The site on this PPE family domain-containing protein poses a problem of mixed chemistry. It is a long, mostly helical surface where alanines, leucines and aromatic rings lie among arginines, histidines and acidic side chains. A binder has to cover that surface while making up for the water it displaces from the polar groups.

The target sequence is: MPETNLIIGENWPHYDETAYAREADSQRVYAEQSGTASQAALAAADYTKPSFQGAAGTELTQRLTDRHHAHTEDETRHHNVAGWLDLANQNITWAKNTMNTATTDYHRSYEDAARRAIEETWTQQQLRDVKAILVQQAQNKVASTRSAFDDNHAAIAAGIASGAPPVAPKSLPAAAITHPPGTVVEA

The starting design, a 66-residue minibinder with two helices joined by a loop, is: MTPEEQLAKLLRKSDRLLRFNDKIDAVNKALRAADEPSDPDKMTMDQMLEEARKVRAAIEAEEAAD

Modelled complex:
Amino acid sequence: MPETNLIIGENWPHYDETAYAREADSQRVYAEQSGTASQAALAAADYTKPSFQGAAGTELTQRLTDRHHAHTEDETRHHNVAGWLDLANQNITWAKNTMNTATTDYHRSYEDAARRAIEETWTQQQLRDVKAILVQQAQNKVASTRSAFDDNHAAIAAGIASGAPPVAPKSLPAAAITHPPGTVVEA
Amino acid sequence: MTPEEQLAKLLRKSDRLLRFNDKIDAVNKALRAADEPSDPDKMTMDQMLEEARKVRAAIEAEEAAD
């Protein structure tokens, strides 16, 4: 459809959203590994405290306690990054769906206009003028969607880089969020 | 295995995991921020996915050698 290419233009987000979901799952595996290492280090520290006395035992216990804390920090950061990656997946999916809907809405509107043109005996110029308006409306929707997508994608990248807890970007509609940030899933 | 050998093995595994997590964190920190102009020294999110895959492959190869 030549109008689809005109409406979308260069705005299609050429990202594989499933790659981001897979990386989020990988980060959750890293979080689990870090949590396991954290608990193992804590258990080892508890064992060494009464079992290895003196300065060497104290130093070993402190080293294991430091490892416990380092692994816990890694566990938290991996969960945060996984949440940001889920938001990236949802942002890409939302943008693609919204652009596809814009093209579908255009085609429906043009079919209605073409039918009215026959029924009301429009000139060819009148139909061309209506078509131009419908194309511009769809182009505006696609362009605004791409702008919001870019803002969201960049905010997500900054979140991953910071390691901060994930926050839904303000330009991502709440309905697009299927894995809300900060939700803990327990088995 | 003795308690000392068990502890040495735990510390080796912990060291490997810390190195892996440091490398992943460095990849994440290299991402371009929302407000930064295009910086050829910074990584896109697609590039971050590929670099993370390379880090995983390297640690898997290291573990297989054990």

The structures are computed, and every verdict on binding is a prediction from the modelled interface, not a measurement. Each round makes one or more replacements in the best design so far, which we call the template.

## Round 1: L17E

Relative to the template, L17E greatly weakens the predicted association with the target. The leucine, on the binder's first helix, rests against target Q33 and H71, whereas the glutamate variant cannot be placed reliably at all. The likely cost is that of stripping water from a carboxylate where a hydrocarbon used to sit. The starting design remains the template.

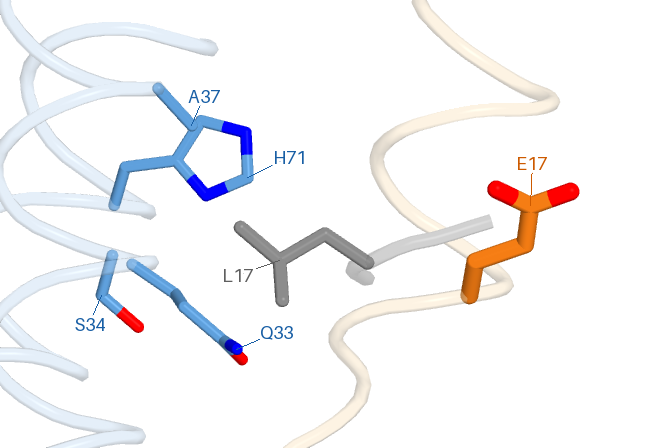
L17E beside target Q33, S34, A37 and H71, with the old side chain in gray, the new one in orange and target residues in blue. In every panel, a dashed line is a polar contact in that particular model; the text follows the consensus of the predictions, so the two can differ.

## Round 2: A33P

The A33P variant is compared with the template, and its predicted binding is better. The alanine, in the binder's loop, only grazes target A154, and the proline makes no lasting contact, so the contacts do not explain the gain. Proline restricts the backbone and may steady the loop. A33P is carried forward.

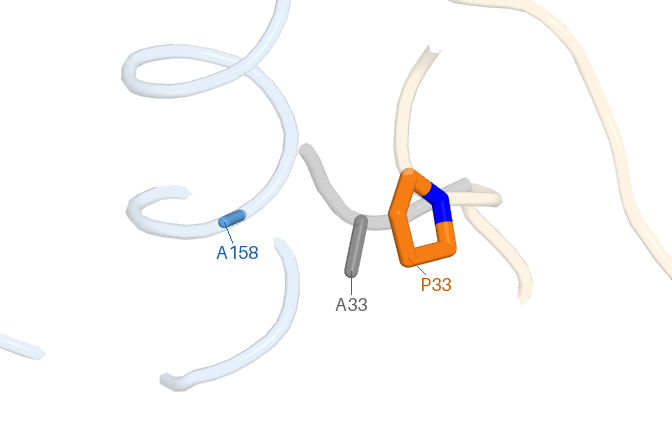
A33P with target A158.

## Round 3: L49K

Swap in L49K and the binder is expected to end up far weaker. From the second helix, L49 lies against target A19, Y20 and E23. With lysine there, no dependable binding mode emerges. One might imagine a salt bridge to E23, but the result suggests that this spot needs nonpolar coverage. Leucine stays.

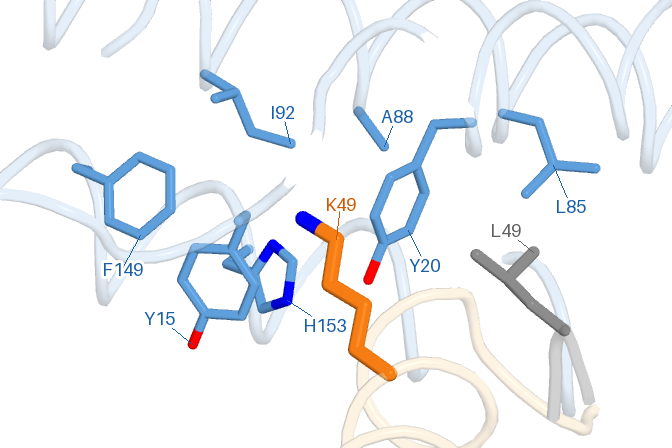
L49K laid onto the earlier design's pose, with target Y15, Y20, L85 and H153 among the residues drawn.

## Round 4: L18D

Against the template, L18D weakens the modelled association. The first-helix leucine leans on target R67 and H71. Aspartate keeps both partners, adding a salt bridge to R67 and a hydrogen bond to H71. But the binder shifts: its N-terminal end picks up target Y47 and F52, while binder L7 loses target L64, L10 loses A40, and S14 loses its hydrogen bond to H71. The new polar bonds apparently do not repay that rearrangement, and L18 is retained.

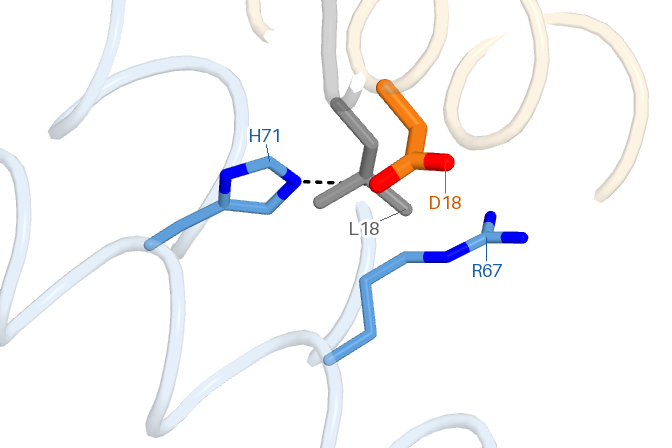
L18D with target R67 and H71, the old binder laid onto the new pose.

## Round 5: A52Y

Set beside the template, the A52Y variant is predicted to bind better. The second-helix alanine scarcely reaches target E23, while tyrosine packs against it. Binder M48 also gains target I160, although L17 and D25 give up their packing on target Q33 and R77. The larger side chain plausibly fills space that alanine leaves open. A52Y joins A33P in the template.

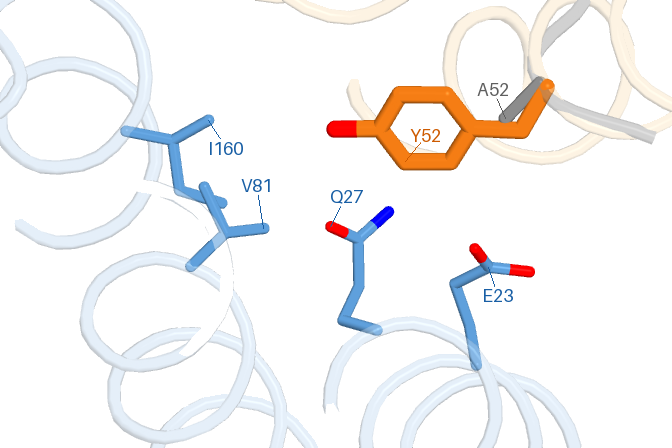
A52Y with target E23, Q27, V81 and I160.

## Round 6: D15R

Put in D15R and the prediction is a much weaker binder. D15, on the first helix, forms a salt bridge with target R67, and the replacement brings two positive charges together instead. The binder moves, and its L7 comes off target L60. Trading attraction for repulsion is the natural explanation. The aspartate stays.

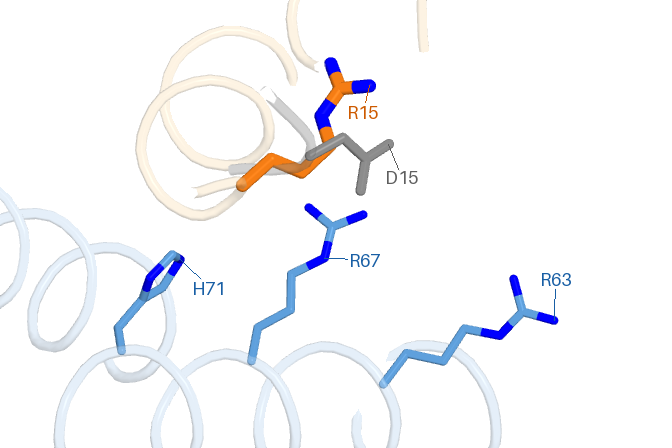
D15R with target R63, R67 and H71.

## Round 7: L7Q, N21L and A34I

Together, L7Q, N21L and A34I weaken the predicted association relative to the template. N21, on the first helix, hydrogen-bonds to target S34, D74 and H78, which a leucine side chain cannot do. The binder docks differently, with L21 against target A37, A41 and R67. Position 7 loses target L60 and L64, and loop position 34 loses A154. The broken polar network is a reasonable suspect, but the blame cannot be apportioned. None is kept.

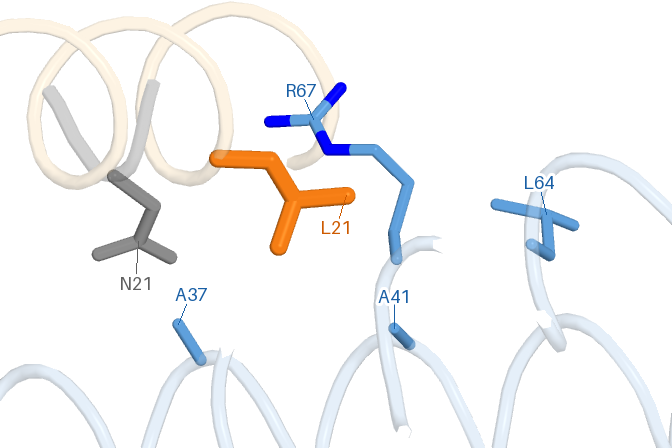
N21L with target A37, A41, L64 and R67, the old binder laid onto the new pose.

## Round 8: L10M, F20V and N28Q

The variant with L10M, F20V and N28Q is weighed against the template, and its computed binding is worse. All lie on the first helix. M10 only brushes target A40, where leucine packs, and V20 loses the phenylalanine's contact with target Y30. Q28 keeps target I160, adding a hydrogen bond to its backbone and contact with R77. Among other adjustments, binder R56 loses its hydrogen bond to Y30. Poorer packing may outweigh the gains, though no replacement is isolated. The template stands.

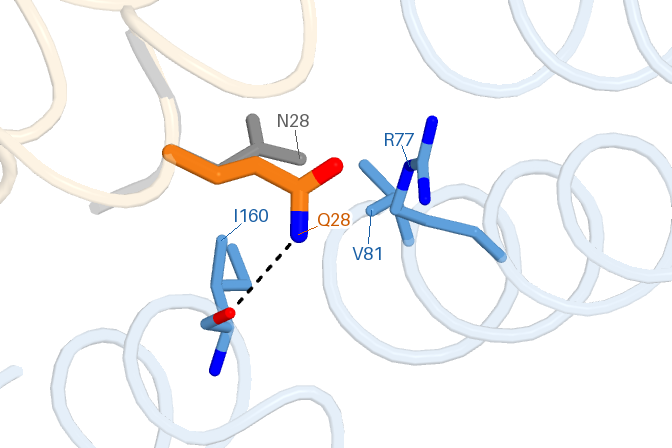
N28Q with target R77, V81 and I160.

## Round 9: I24L

Swap in I24L and the design is expected to bind much like the template. In the current template this first-helix isoleucine just skims target Q27 and H78, while leucine, branching farther from the backbone, settles against Y30. That contact brings no clear advantage, so the variant is not adopted.

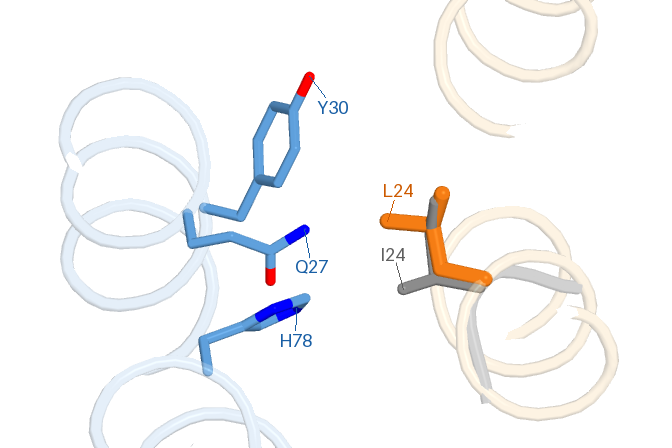
I24L with target Q27, Y30 and H78.

## Round 10: I24L, R32D and I59Y

Relative to the template, I24L, R32D and I59Y strengthen the predicted association. L24 again meets target Y30. Loop position 32 hardly touches target A157 with either side chain, and second-helix position 59 has no steady partner before or after. Elsewhere, binder N21 gains a backbone hydrogen bond with target R77, D25 packs on that arginine again, and P33 reaches target A158 as A34 leaves A154.

Since I24L alone makes no clear difference, the gain presumably involves the other replacements or the combination, perhaps through a subtle reseating of the binder. All three enter the template.

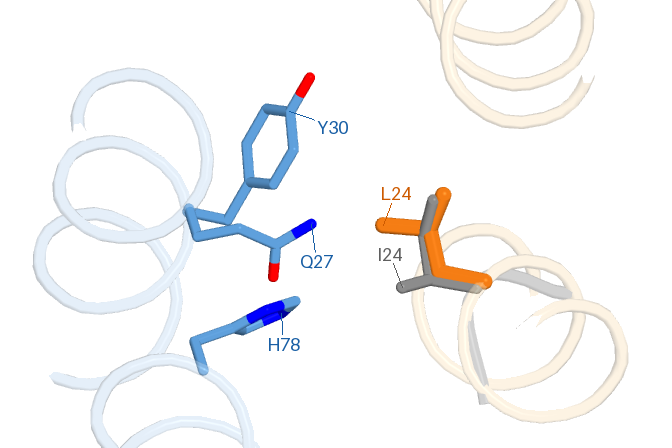
I24L in the combined variant, with target Q27, Y30 and H78.

## Round 11: L49F

The L49F variant is compared with the template, and its predicted binding is equivalent. Phenylalanine retains target A19, Y20 and E23 and extends to L85, but binder D46 loses its packing on target Y15 and its backbone hydrogen bond with Y20. Taken with the lysine result, this suggests that nonpolar character matters more here than exact shape. Leucine is kept.

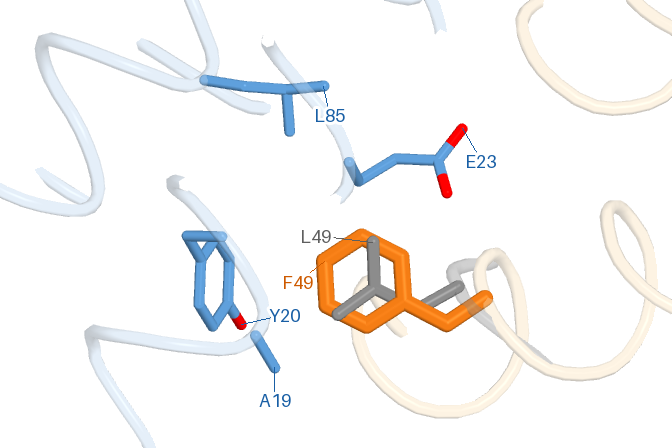
L49F with target A19, Y20, E23 and L85.

## Round 12: K29R

Introduce K29R and the modelled binding ends up about where it was. Near the end of the first helix, either side chain makes only glancing contact with target A161. A replacement that preserves charge at the rim probably has little to act on. The template keeps lysine.

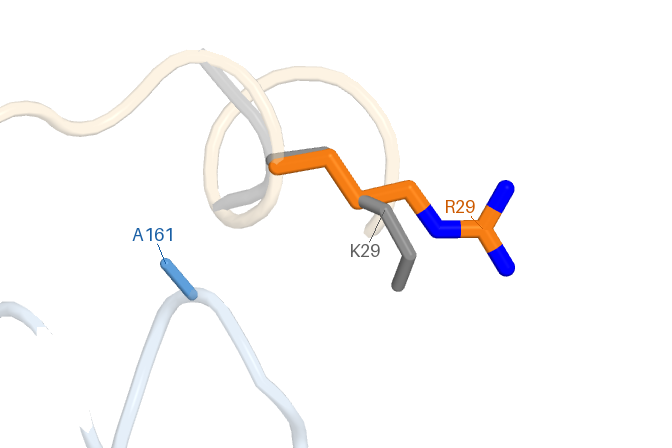
K29R with target A161.

## Round 13: D35Q

D35Q leaves the predicted association essentially unaltered. In the template, this loop aspartate hydrogen-bonds to target Y15 and H153 and rests on the histidine. Glutamine drops those bonds but lies against both H153 and A157. Binder N21 also loses its backbone bond with target R77, and R56 its packing on Y30. The loop's hydrogen bonds seem dispensable, perhaps because water competes for them. D35 remains.

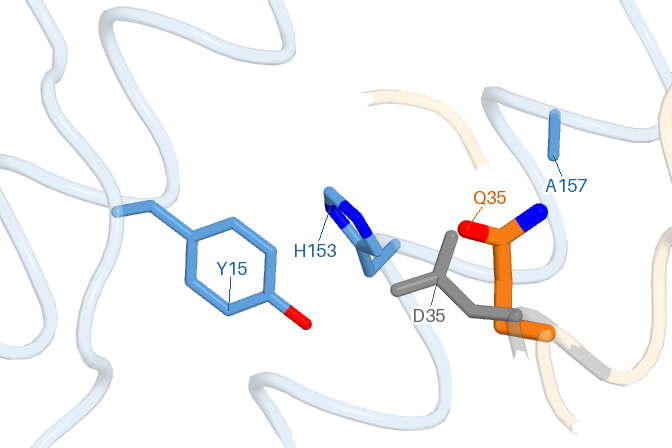
D35Q with target Y15, H153 and A157.

## Round 14: F20K

Judged against the template, the F20K variant has far worse predicted binding. Lysine still lies along target Y30 and even hydrogen-bonds to Q33, while binder D35 loses its packing on target H153. A flexible, charged chain is probably a poor substitute for a broad ring against Y30, even when the two residues still touch. Phenylalanine stays.

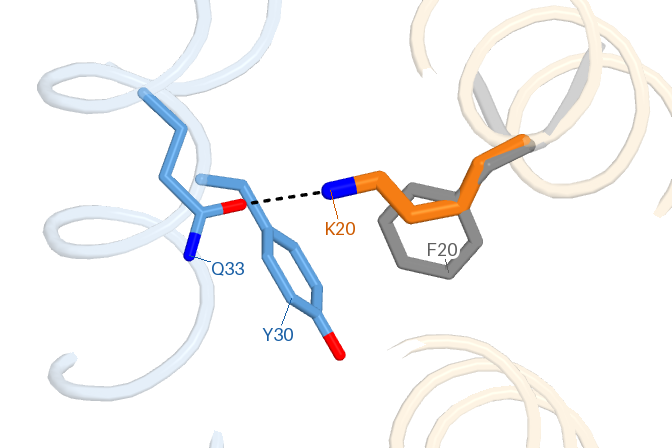
F20K with target Y30 and Q33.

## Round 15: L7I, L10Y and Y52H

Swap in L7I, L10Y and Y52H and the binder is predicted to perform about like the template. I7 preserves the contacts with target L60 and L64. Y10 spreads from target A40 to A37, A41 and L64, hydrogen-bonding to the A37 backbone. H52 still packs on target E23 and adds a hydrogen bond to it. Each appears to cover its predecessor's job, though opposing effects could cancel. None is carried forward.

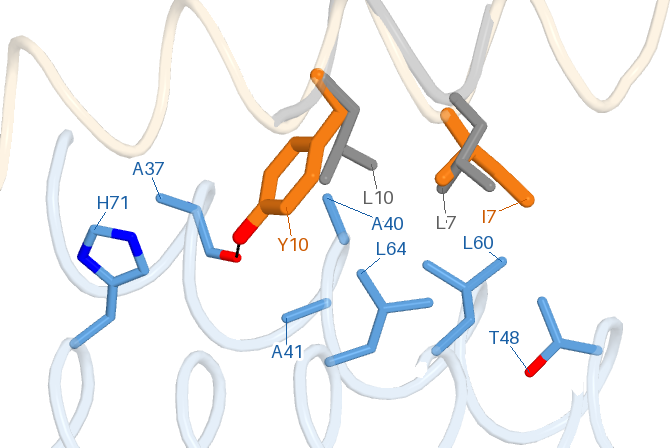
L10Y and L7I with target residues including A37, A40, A41, L60 and L64.

## Round 16: S14T, D25W and Y52N

Relative to the template, S14T, D25W and Y52N do not appreciably alter the computed association. On the first helix, T14 packs on target H71 but lacks serine's hydrogen bonds to R67 and H71. W25 gives up the salt bridge to target R77, instead covering D74, R77 and H78 and hydrogen-bonding to D74. N52 keeps contact with target E23 and hydrogen-bonds to it. New contacts may offset the lost polar bonds. The template is unchanged.

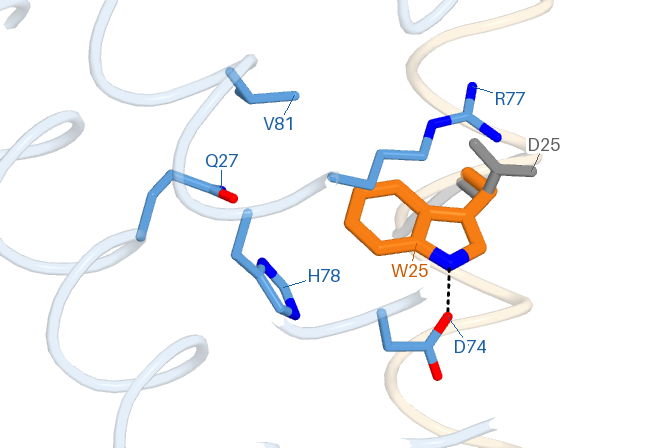
D25W with target Q27, D74, R77, H78 and V81.

## Round 17: D46I

The D46I variant is set against the template, and its predicted binding is about equal. Isoleucine keeps this second-helix position against target Y15 but loses the aspartate's hydrogen bonding to Y20. Binder M45 trades target I156 for I160, while L49 and R56 lose packing on target A19 and Y30. The link to Y20 does not seem essential, but nothing is gained, so D46 stays.

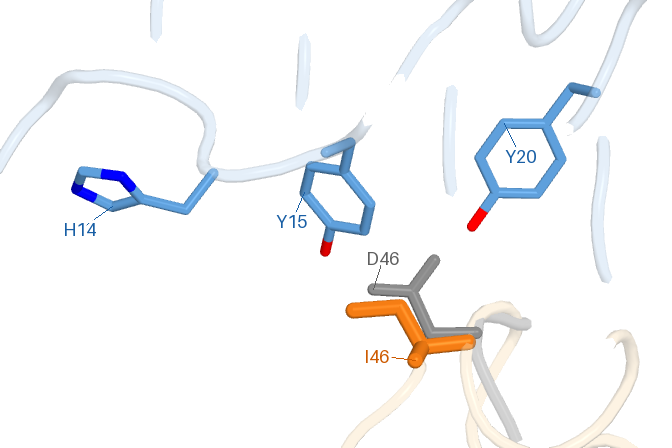
D46I with target H14, Y15 and Y20.

## What the target wants

The best design overall is that of round 10, which carries I24L, R32D, A33P, A52Y and I59Y and is predicted to bind far better than the start.

Its sequence is: MTPEEQLAKLLRKSDRLLRFNDKLDAVNKALDPADEPSDPDKMTMDQMLEEYRKVRAAYEAEEAAD

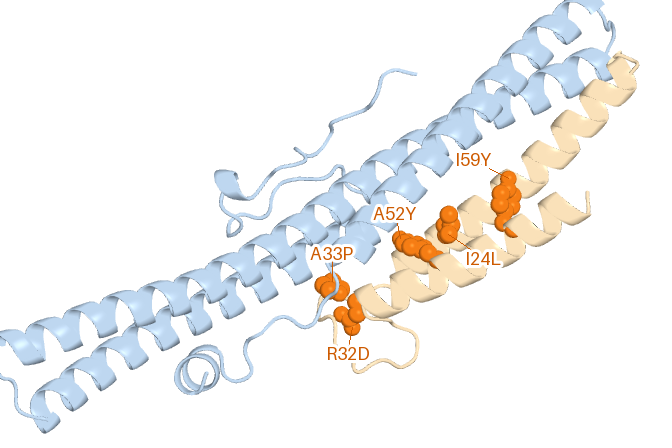
The whole final complex, with the target in pale blue, the binder in pale orange and side chains that differ from the start as orange spheres.

The predictions favor a nonpolar face along the binder's first helix. Positions 7 and 10 cover target L60, L64 and A40, leucines at 17 and 18 rest on target H71, and an aromatic ring at 20 meets target Y30, with L24 alongside. Within that face they favor well-matched polar groups: an acid at 15 for target R67 and, on less direct evidence, asparagine at 21 for target S34, D74 and H78.

On the second helix they favor leucine or phenylalanine at 49 and a side chain at 52 large enough to reach target E23. Tyrosine improves on alanine there, while histidine and asparagine are tolerated in combination with other replacements. Binder M45, against target Y20 and H153, and R56, paired with target E23, complete this side, although neither is varied. In the loop, proline is preferred at 33, possibly for its rigidity. Binder positions 29, 35 and 46 accept the replacements tried.

What the predictions disfavor most consistently is charge at binder positions 17, 18, 20 and 49, along with a positive charge facing target R67. An added hydrogen bond or salt bridge should not be assumed to pay for the nonpolar side chain it replaces.